# Substitutions at the interface of a minibinder and a NIPSNAP domain

The target is a NIPSNAP domain-containing protein from Chloroflexota, and the sequence used may represent a single domain of it. The site consists mainly of β-strands, with a few adjoining loop and helix residues.

Target sequence: MVDQMRTYTINKGMMESWQKLFETGIKPAHEALGIPVVAHWVNADHNQFIWVRRFADGIDVPAKEDEFRNSPGFKVVG

Starting minibinder, 80 residues: GGVDLFLDLTGDGVLSVEALTDDPDTQAAARRIARKITRHPRILRRAFELALRRAARPEASQGQRDRAHRRFLAAIDAVS

Predicted complex (target, then binder):
Amino acid sequence: MVDQMRTYTINKGMMESWQKLFETGIKPAHEALGIPVVAHWVNADHNQFIWVRRFADGIDVPAKEDEFRNSPGFKVVG
Amino acid sequence: GGVDLFLDLTGDGVLSVEALTDDPDTQAAARRIARKITRHPRILRRAFELALRRAARPEASQGQRDRAHRRFLAAIDAVS
């Protein structure tokens, strides 16, 4: 298993919108492609969103990232 | 989007940072972190691996995850 931990610094005032997008779009789209989101949280200062996604052994991670980037659930991330 | 900066490490130990906006302060922050990663690869990779192992445990609380992640960020701040 290969875990990838990602730290996003979120623009002031955008955290709630980001979390809604994450829960309703990004997380389900990852799970549909076989890339489970195994943890996510907000830091105490409420300006960073941290999450961990898991790739199965033998997965071509760059190719899988391209597949997700072209999915309907991801098209809204800038 | 609502994301200015992300920091990423794969399980193969490649630590990277990218600014996702053209904002000058965000770009400068990303460059500063990238230089630290280049200058201190073993220290920062080790700190990240410890943070990832702790934060990815299924039983970890949100506080435990935040503390593990903060320790990694502090390691970044501690190096020149």

The structures described here are computed, and every binding outcome is inferred from them rather than measured.

In the starting model, binder strand 1 forms backbone hydrogen bonds with target Thr7 and Thr9. Binder helices 2 and 3 cover a sheet face that includes target Met5, Trp41, Ile50 and Val52. Each step makes one or two substitutions in the template, the best design up to that point, and is compared with it.

## The helices against the target sheet

In step 1, the p.Ala56Phe variant's predicted affinity for the target decreases sharply. Binder Ala56, in helix 2, only grazes target Asp3, Val52 and Arg54. The variant yields no reliable model of the complex, so the phenylalanine's contacts are unknown, but there may be too little room for a ring here. The starting design remains the template.

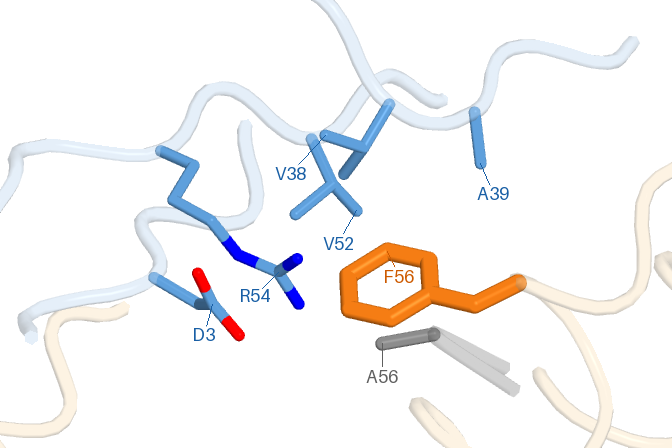
Binder p.Ala56Phe is shown with target Asp3, Val38, Ala39, Val52 and Arg54, with the old side chain gray, the new one orange and target residues blue. Dashes in these pictures mark polar contacts in a single prediction; the discussion ignores those that don't recur across predictions.

In this binder, p.Leu52Val with p.His69Trp (step 2) greatly boosts predicted binding. In helix 2, binder Leu52 touches target Asp3, Met5 and Val52, whereas valine reaches only Asp3. In helix 3, tryptophan gives up the histidine's hydrogen bond to target Thr7, keeps its packing against target Met5, Thr7 and Ile50, and adds target Trp41. Elsewhere, binder Leu20 meets target Arg6, binder Ala56 meets target Val38, and binder Arg65 hydrogen-bonds to the backbone of target His40. These scattered gains suggest that the binder settles differently on the sheet, although neither substitution can be credited alone. Both enter the template.

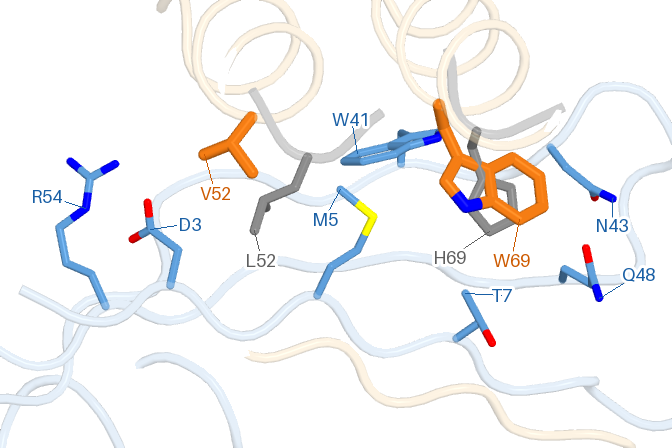
Binder p.Leu52Val and p.His69Trp are shown with target Asp3, Met5, Thr7, Trp41 and nearby residues.

## Strand 1 and the helical face

The interaction modelled for the p.Phe6Glu variant (step 3) gains strength over the template. Binder Phe6, in strand 1, lies against target Gln4 and Arg6. Glutamate keeps this packing and adds a hydrogen bond to Gln4 and a salt bridge with Arg6, which plausibly outweigh the like charge of nearby target Glu65. Binder Asp8 also engages target Val2 and Gln4, and binder Gly11 pairs with the backbone of target Met1. Glu6 is carried forward.

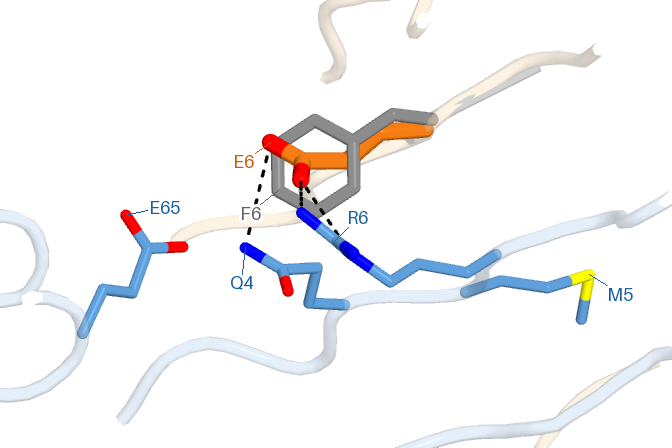
Binder p.Phe6Glu is shown with target Gln4, Met5, Arg6 and Glu65.

Were the binder to take on p.Glu6Asp and p.Ala56Ser (step 4), the predicted result would be weaker binding. The shorter aspartate retains the salt bridge with target Arg6 but loses the hydrogen bond to target Gln4. Serine only brushes target Val38 and Ala39, where alanine rests against Val38, and its hydroxyl may suit this nonpolar patch poorly. Either change could be responsible, and neither is kept.

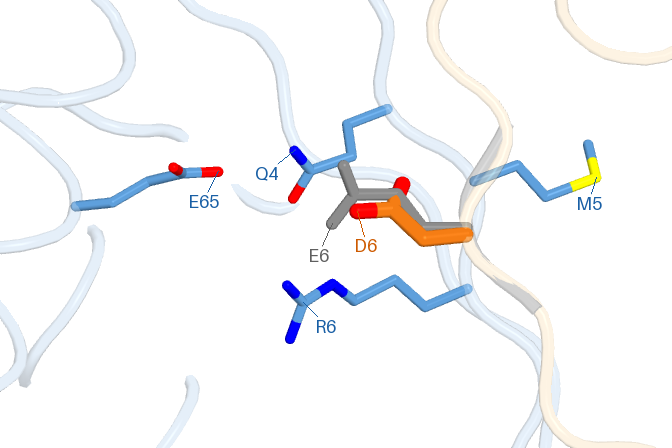
Binder p.Glu6Asp is shown with target Gln4, Met5, Arg6 and Glu65.

In step 5, p.Leu50Arg with p.Ala55Val in the binder is expected to leave affinity essentially intact. Both lie in helix 2, where position 50 makes no consistent target contact with either side chain. Binder Val55 adds target Ala39 to the existing contact with target Trp41, but binder Ala56 loses target Val38 and binder Asp66 loses target Trp41. Gains and losses may cancel, and the template stands.

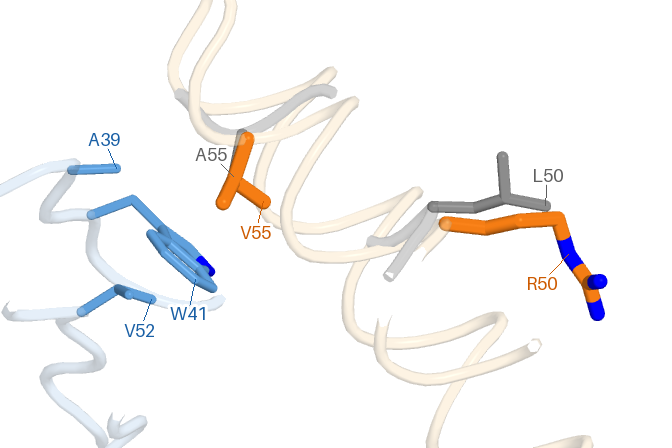
Binder p.Leu50Arg and p.Ala55Val are shown with target Ala39, Trp41 and Val52.

In step 6, the p.Phe48Trp and p.Asp66Tyr variant's computed affinity decreases markedly. Binder Trp48, in helix 2, keeps target Met5 and adds target Asp3. Binder Tyr66, in helix 3, keeps target Trp41 and Asn43 but trades a hydrogen bond to the target Ala44 backbone for packing on that residue. Although binder Leu7 gains packing with target Met5, binder Leu20 loses target Tyr8 and binder Trp69 loses target Thr7. Added bulk at either position may disturb the wider fit. The pair is dropped.

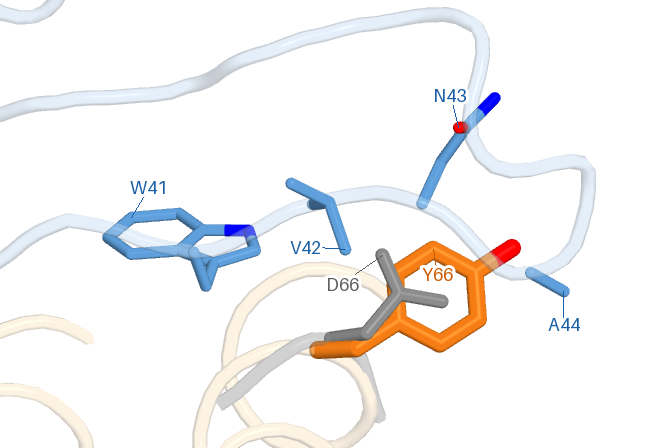
Binder p.Asp66Tyr is shown with target Trp41, Val42, Asn43 and Ala44.

## The strand edge and its surroundings

In this binder, p.Asp4Gln (step 7) severely reduces predicted binding. Binder Asp4, in the loop before strand 1, rests on target Tyr8 and hydrogen-bonds to both the backbone and side chain of target Thr9. The glutamine variant cannot be placed on the target with confidence. A short carboxylate may anchor this loop in a way that a longer, neutral amide cannot. Asp4 stays.

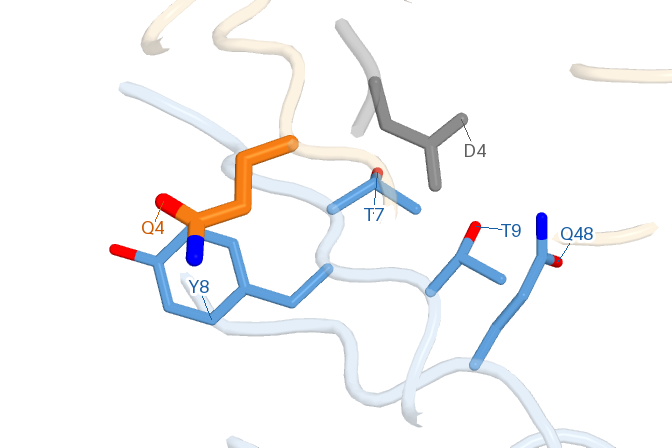
Binder p.Asp4Gln is shown with target Thr7, Tyr8, Thr9 and Gln48.

The interaction predicted for the p.Leu7Tyr variant (step 8) keeps about the strength of the template. Binder Leu7 pairs with target Met5 through the backbone. Tyrosine preserves that bond and also leans on Met5, with no evident benefit, so leucine is retained.

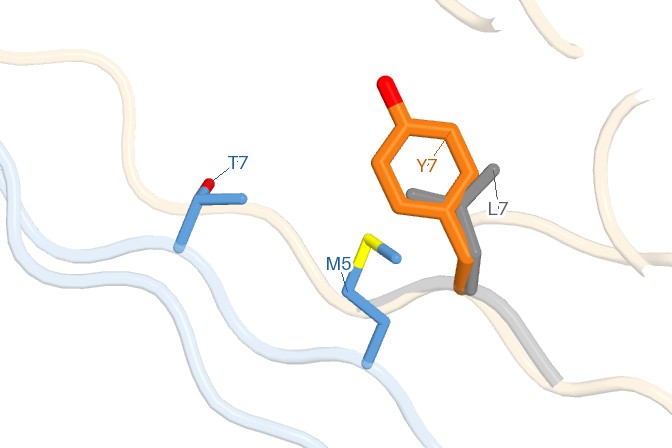
Binder p.Leu7Tyr is shown with target Met5 and Thr7.

Were the binder to take on p.Asp8Gln and p.Trp69His (step 9), the result would be an improvement in predicted binding. Binder Gln8, like aspartate, touches target Val2 and Gln4 and hydrogen-bonds to the latter. The restored binder His69 keeps target Met5, Trp41 and Ile50 but loses target Thr7. Binder Gln62 gains a hydrogen bond to the target His40 backbone, while hydrogen bonds from binder Leu5 to target Thr7 and from binder Glu6 to target Gln4 are lost, as is binder Asp66's contact with target Trp41.

These contacts do not readily explain the gain. One possibility is reduced repulsion, since binder Asp8 lies near target Glu65 in the starting model, but the substitutions are not tested separately. Both enter the template.

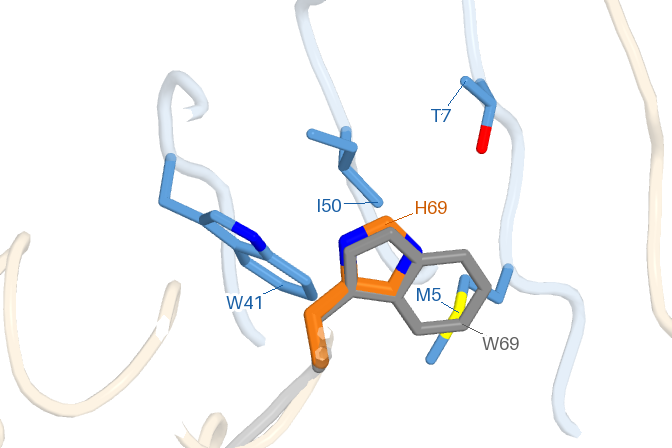
Binder p.Trp69His is shown with target Met5, Thr7, Trp41 and Ile50.

In step 10, p.Leu5Tyr with p.Gln62Ser in the binder is expected to leave affinity much as it is. Binder Tyr5 keeps leucine's backbone pairing with target Thr7 and adds packing there. In helix 3, serine loses glutamine's hydrogen bonds to the backbone of target His40 and Val42 and only skims target Trp41. Binder Val3 gains a backbone bond to target Thr9, while binder Asp4 loses its bond to that side chain and binder Thr10 leaves target Val2. The effects may offset each other, and the template is unchanged.

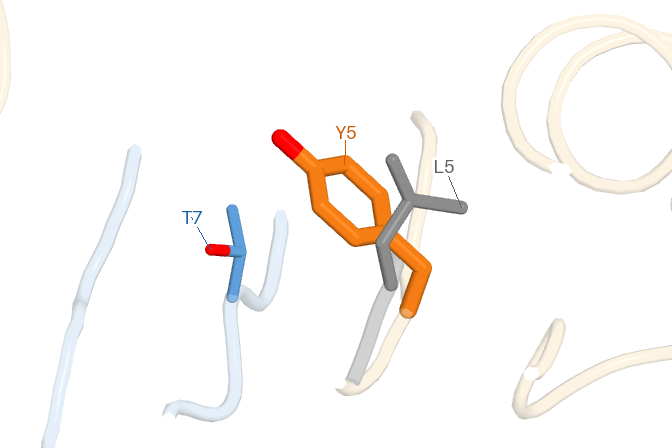
Binder p.Leu5Tyr is shown with target Thr7.

In step 11, the p.Gly2Asn variant's predicted affinity is maintained. Binder Gly2, in the N-terminal loop, scarcely reaches target Thr9, whereas asparagine lies against it. A contact so near the chain end may be too mobile to matter, and it is not carried forward.

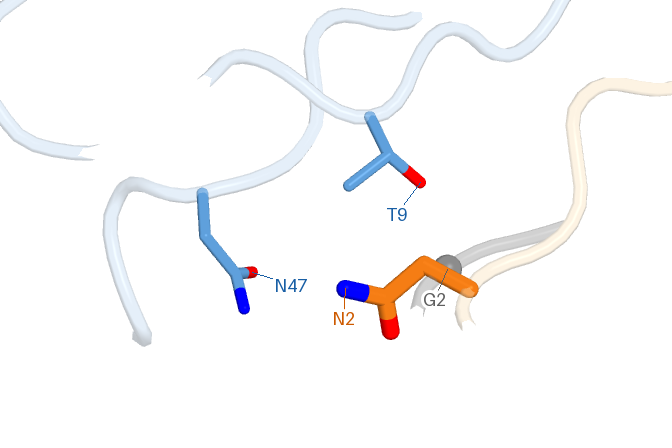
Binder p.Gly2Asn is shown with target Thr9 and Asn47.

In this binder, p.Leu20Val (step 12) does not appreciably alter modelled binding. Binder Leu20 extends from a loop onto target Arg6 and Tyr8. The shorter valine makes only glancing contact with Arg6, and binder Thr10 loses target Val2. This packing appears dispensable, though the template keeps leucine.

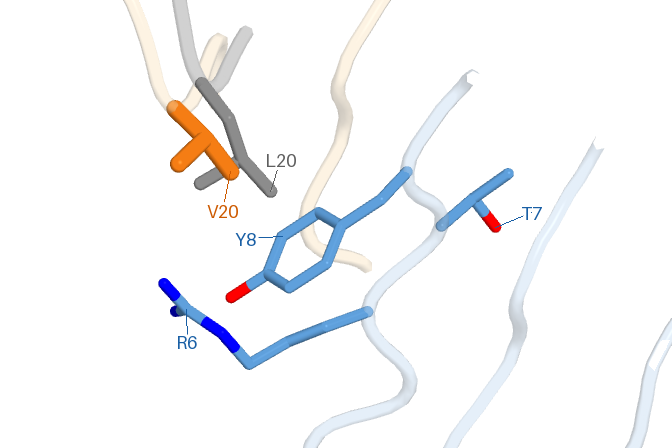
Binder p.Leu20Val is shown with target Arg6, Thr7 and Tyr8.

## Side chains of strand 1 and helix 3

The interaction computed for the p.Leu7Met and p.Asp66Leu variant (step 13) roughly matches the template in strength. Binder Met7 retains the backbone bond to target Met5, and binder Leu66 adds target Ala44 to aspartate's contact with target Asn43. Binder Phe72 takes over from binder His69 against target Met5, so packing seems merely redistributed. Neither substitution is adopted.

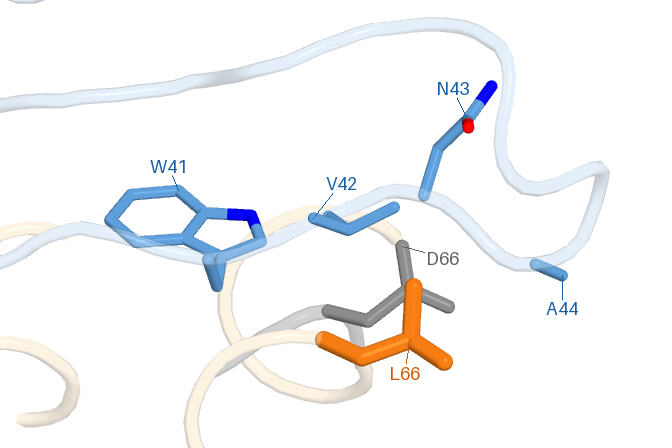
Binder p.Asp66Leu is shown with target Trp41, Val42, Asn43 and Ala44.

Were the binder to take on p.Glu6Gln (step 14), no clear change in binding would be expected. Glutamine still lies against target Gln4 and Arg6, with a hydrogen bond replacing the salt bridge to Arg6, and binder Asp4 gains packing with target Thr9. Removing the charge also removes the likely repulsion from target Glu65, which may explain why a neutral polar residue serves as well. Glu6 remains.

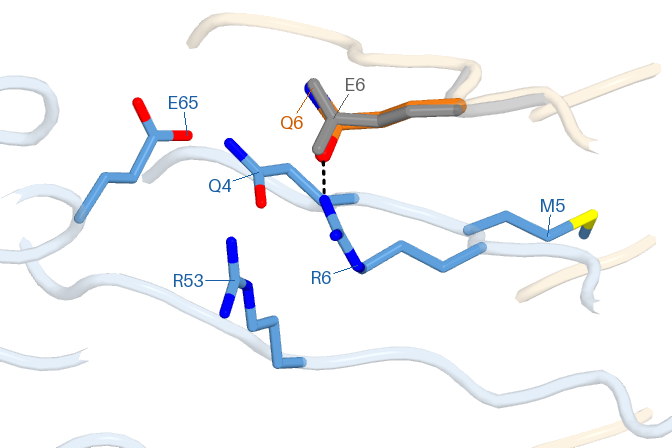
Binder p.Glu6Gln is shown with target Gln4, Met5, Arg6, Arg53 and Glu65.

In step 15, p.Leu7Thr with p.Asp66Gly in the binder is expected to leave affinity about intact. Threonine maintains the backbone pairing with target Met5. Glycine gives up the contact with target Asn43 and only grazes target Trp41, suggesting that the side chain at binder position 66 contributes little here. The template stands.

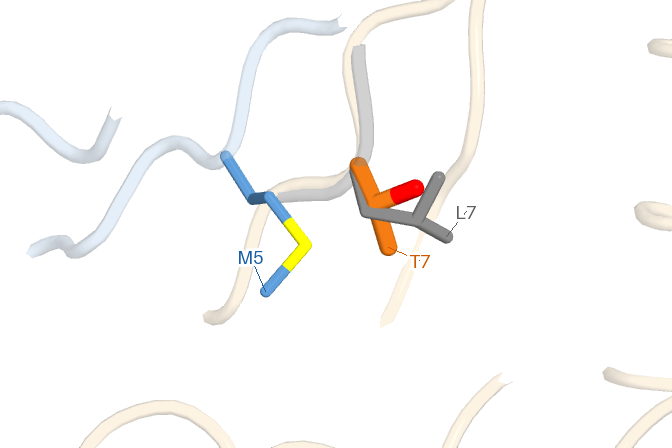
Binder p.Leu7Thr is shown with target Met5.

In step 16, the p.Leu7Ser and p.Gln62Val variant's predicted affinity is maintained. Serine also preserves the backbone bond to target Met5. Valine cannot form glutamine's hydrogen bonds to target His40 and Val42 and hardly reaches target Trp41, so those contacts appear nonessential. Neither substitution is kept.

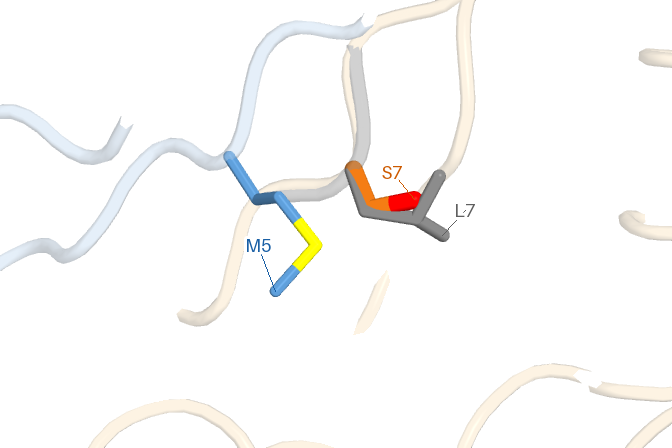
Binder p.Leu7Ser is shown with target Met5.

The interaction modelled for the p.Gln8Lys and p.Thr10Tyr variant (step 17) loses strength against the template. Binder Lys8 forms a salt bridge with target Glu65 and still touches target Gln4, but loses the hydrogen bond to Gln4 and the packing with target Val2. Binder position 10 contacts target Val2 as either threonine or tyrosine. The salt bridge may not repay the lost contacts, although tyrosine's bulk could also be responsible. The template is retained.

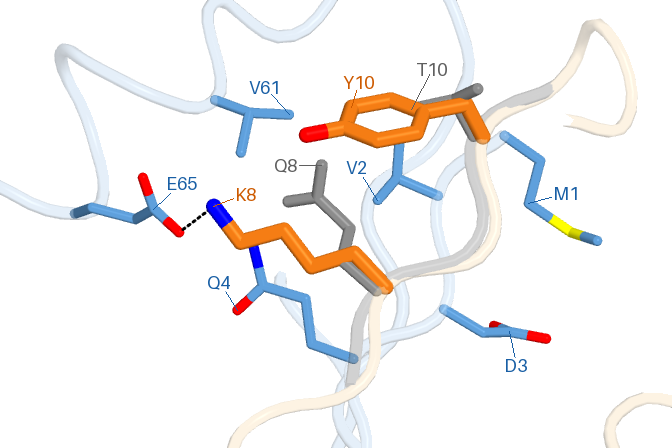
Binder p.Gln8Lys and p.Thr10Tyr are shown with target Val2, Gln4, Glu65 and nearby residues.

In this binder, p.Gln62Met (step 18) does not noticeably alter predicted binding. Methionine stays against target Trp41 but lacks the hydrogen bonds to the backbone of target His40 and Val42. As with serine and valine here, their loss seems to cost little, and the template keeps glutamine.

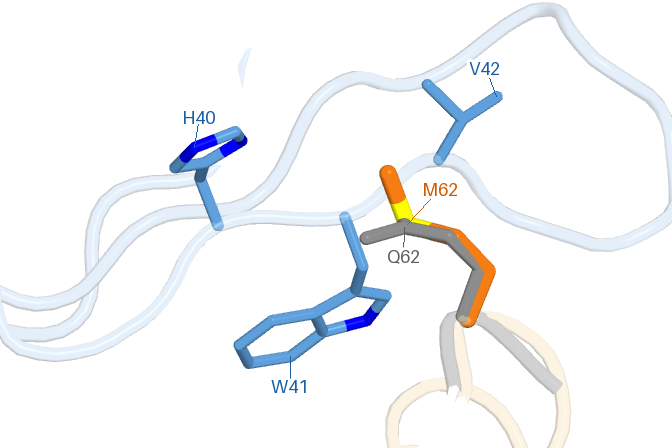
Binder p.Gln62Met is shown with target His40, Trp41 and Val42.

## The whole interface

The best design overall is the template from step 9. It differs from the start by p.Phe6Glu, p.Asp8Gln and p.Leu52Val, with position 69 back to histidine. Its predicted binding is far better than that of the start, and its interface is modelled with confidence.

Final sequence: GGVDLELQLTGDGVLSVEALTDDPDTQAAARRIARKITRHPRILRRAFELAVRRAARPEASQGQRDRAHRRFLAAIDAVS

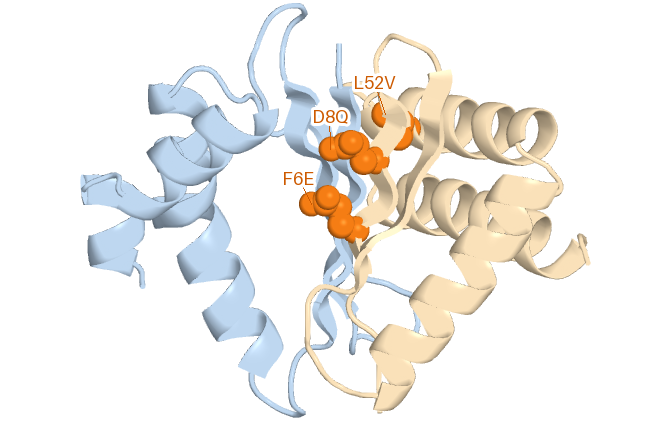
The final complex is shown with the target pale blue, the binder pale orange and the side chains that differ from the start as orange spheres.

The predictions favor a binder that extends the target's sheet, with binder Leu5, Leu7, Leu9 and Gly11 pairing through the backbone with target Thr7, Met5, Asp3 and Met1, respectively. This register is shifted by two residues from the starting model. Binder position 7 tolerates side chains from serine to tyrosine, but nearby positions appear more selective. The favored residues are aspartate at 4 for target Thr9, glutamate or glutamine at 6 for target Arg6, and, on evidence from paired substitutions only, glutamine at 8 for target Val2 and Gln4.

On the sheet face, the favored design covers target Met5, Val38, Trp41, Ile50 and Val52 with compact nonpolar residues at binder positions 52, 55 and 56 and rings at 48 and 69. Binder Arg65 reaches the target His40 backbone, while binder positions 62 and 66 accept several replacements. The predictions argue most directly against phenylalanine at binder position 56 and glutamine at 4. They also disfavor the binder combinations Trp48 with Tyr66, Asp6 with Ser56, and Lys8 with Tyr10.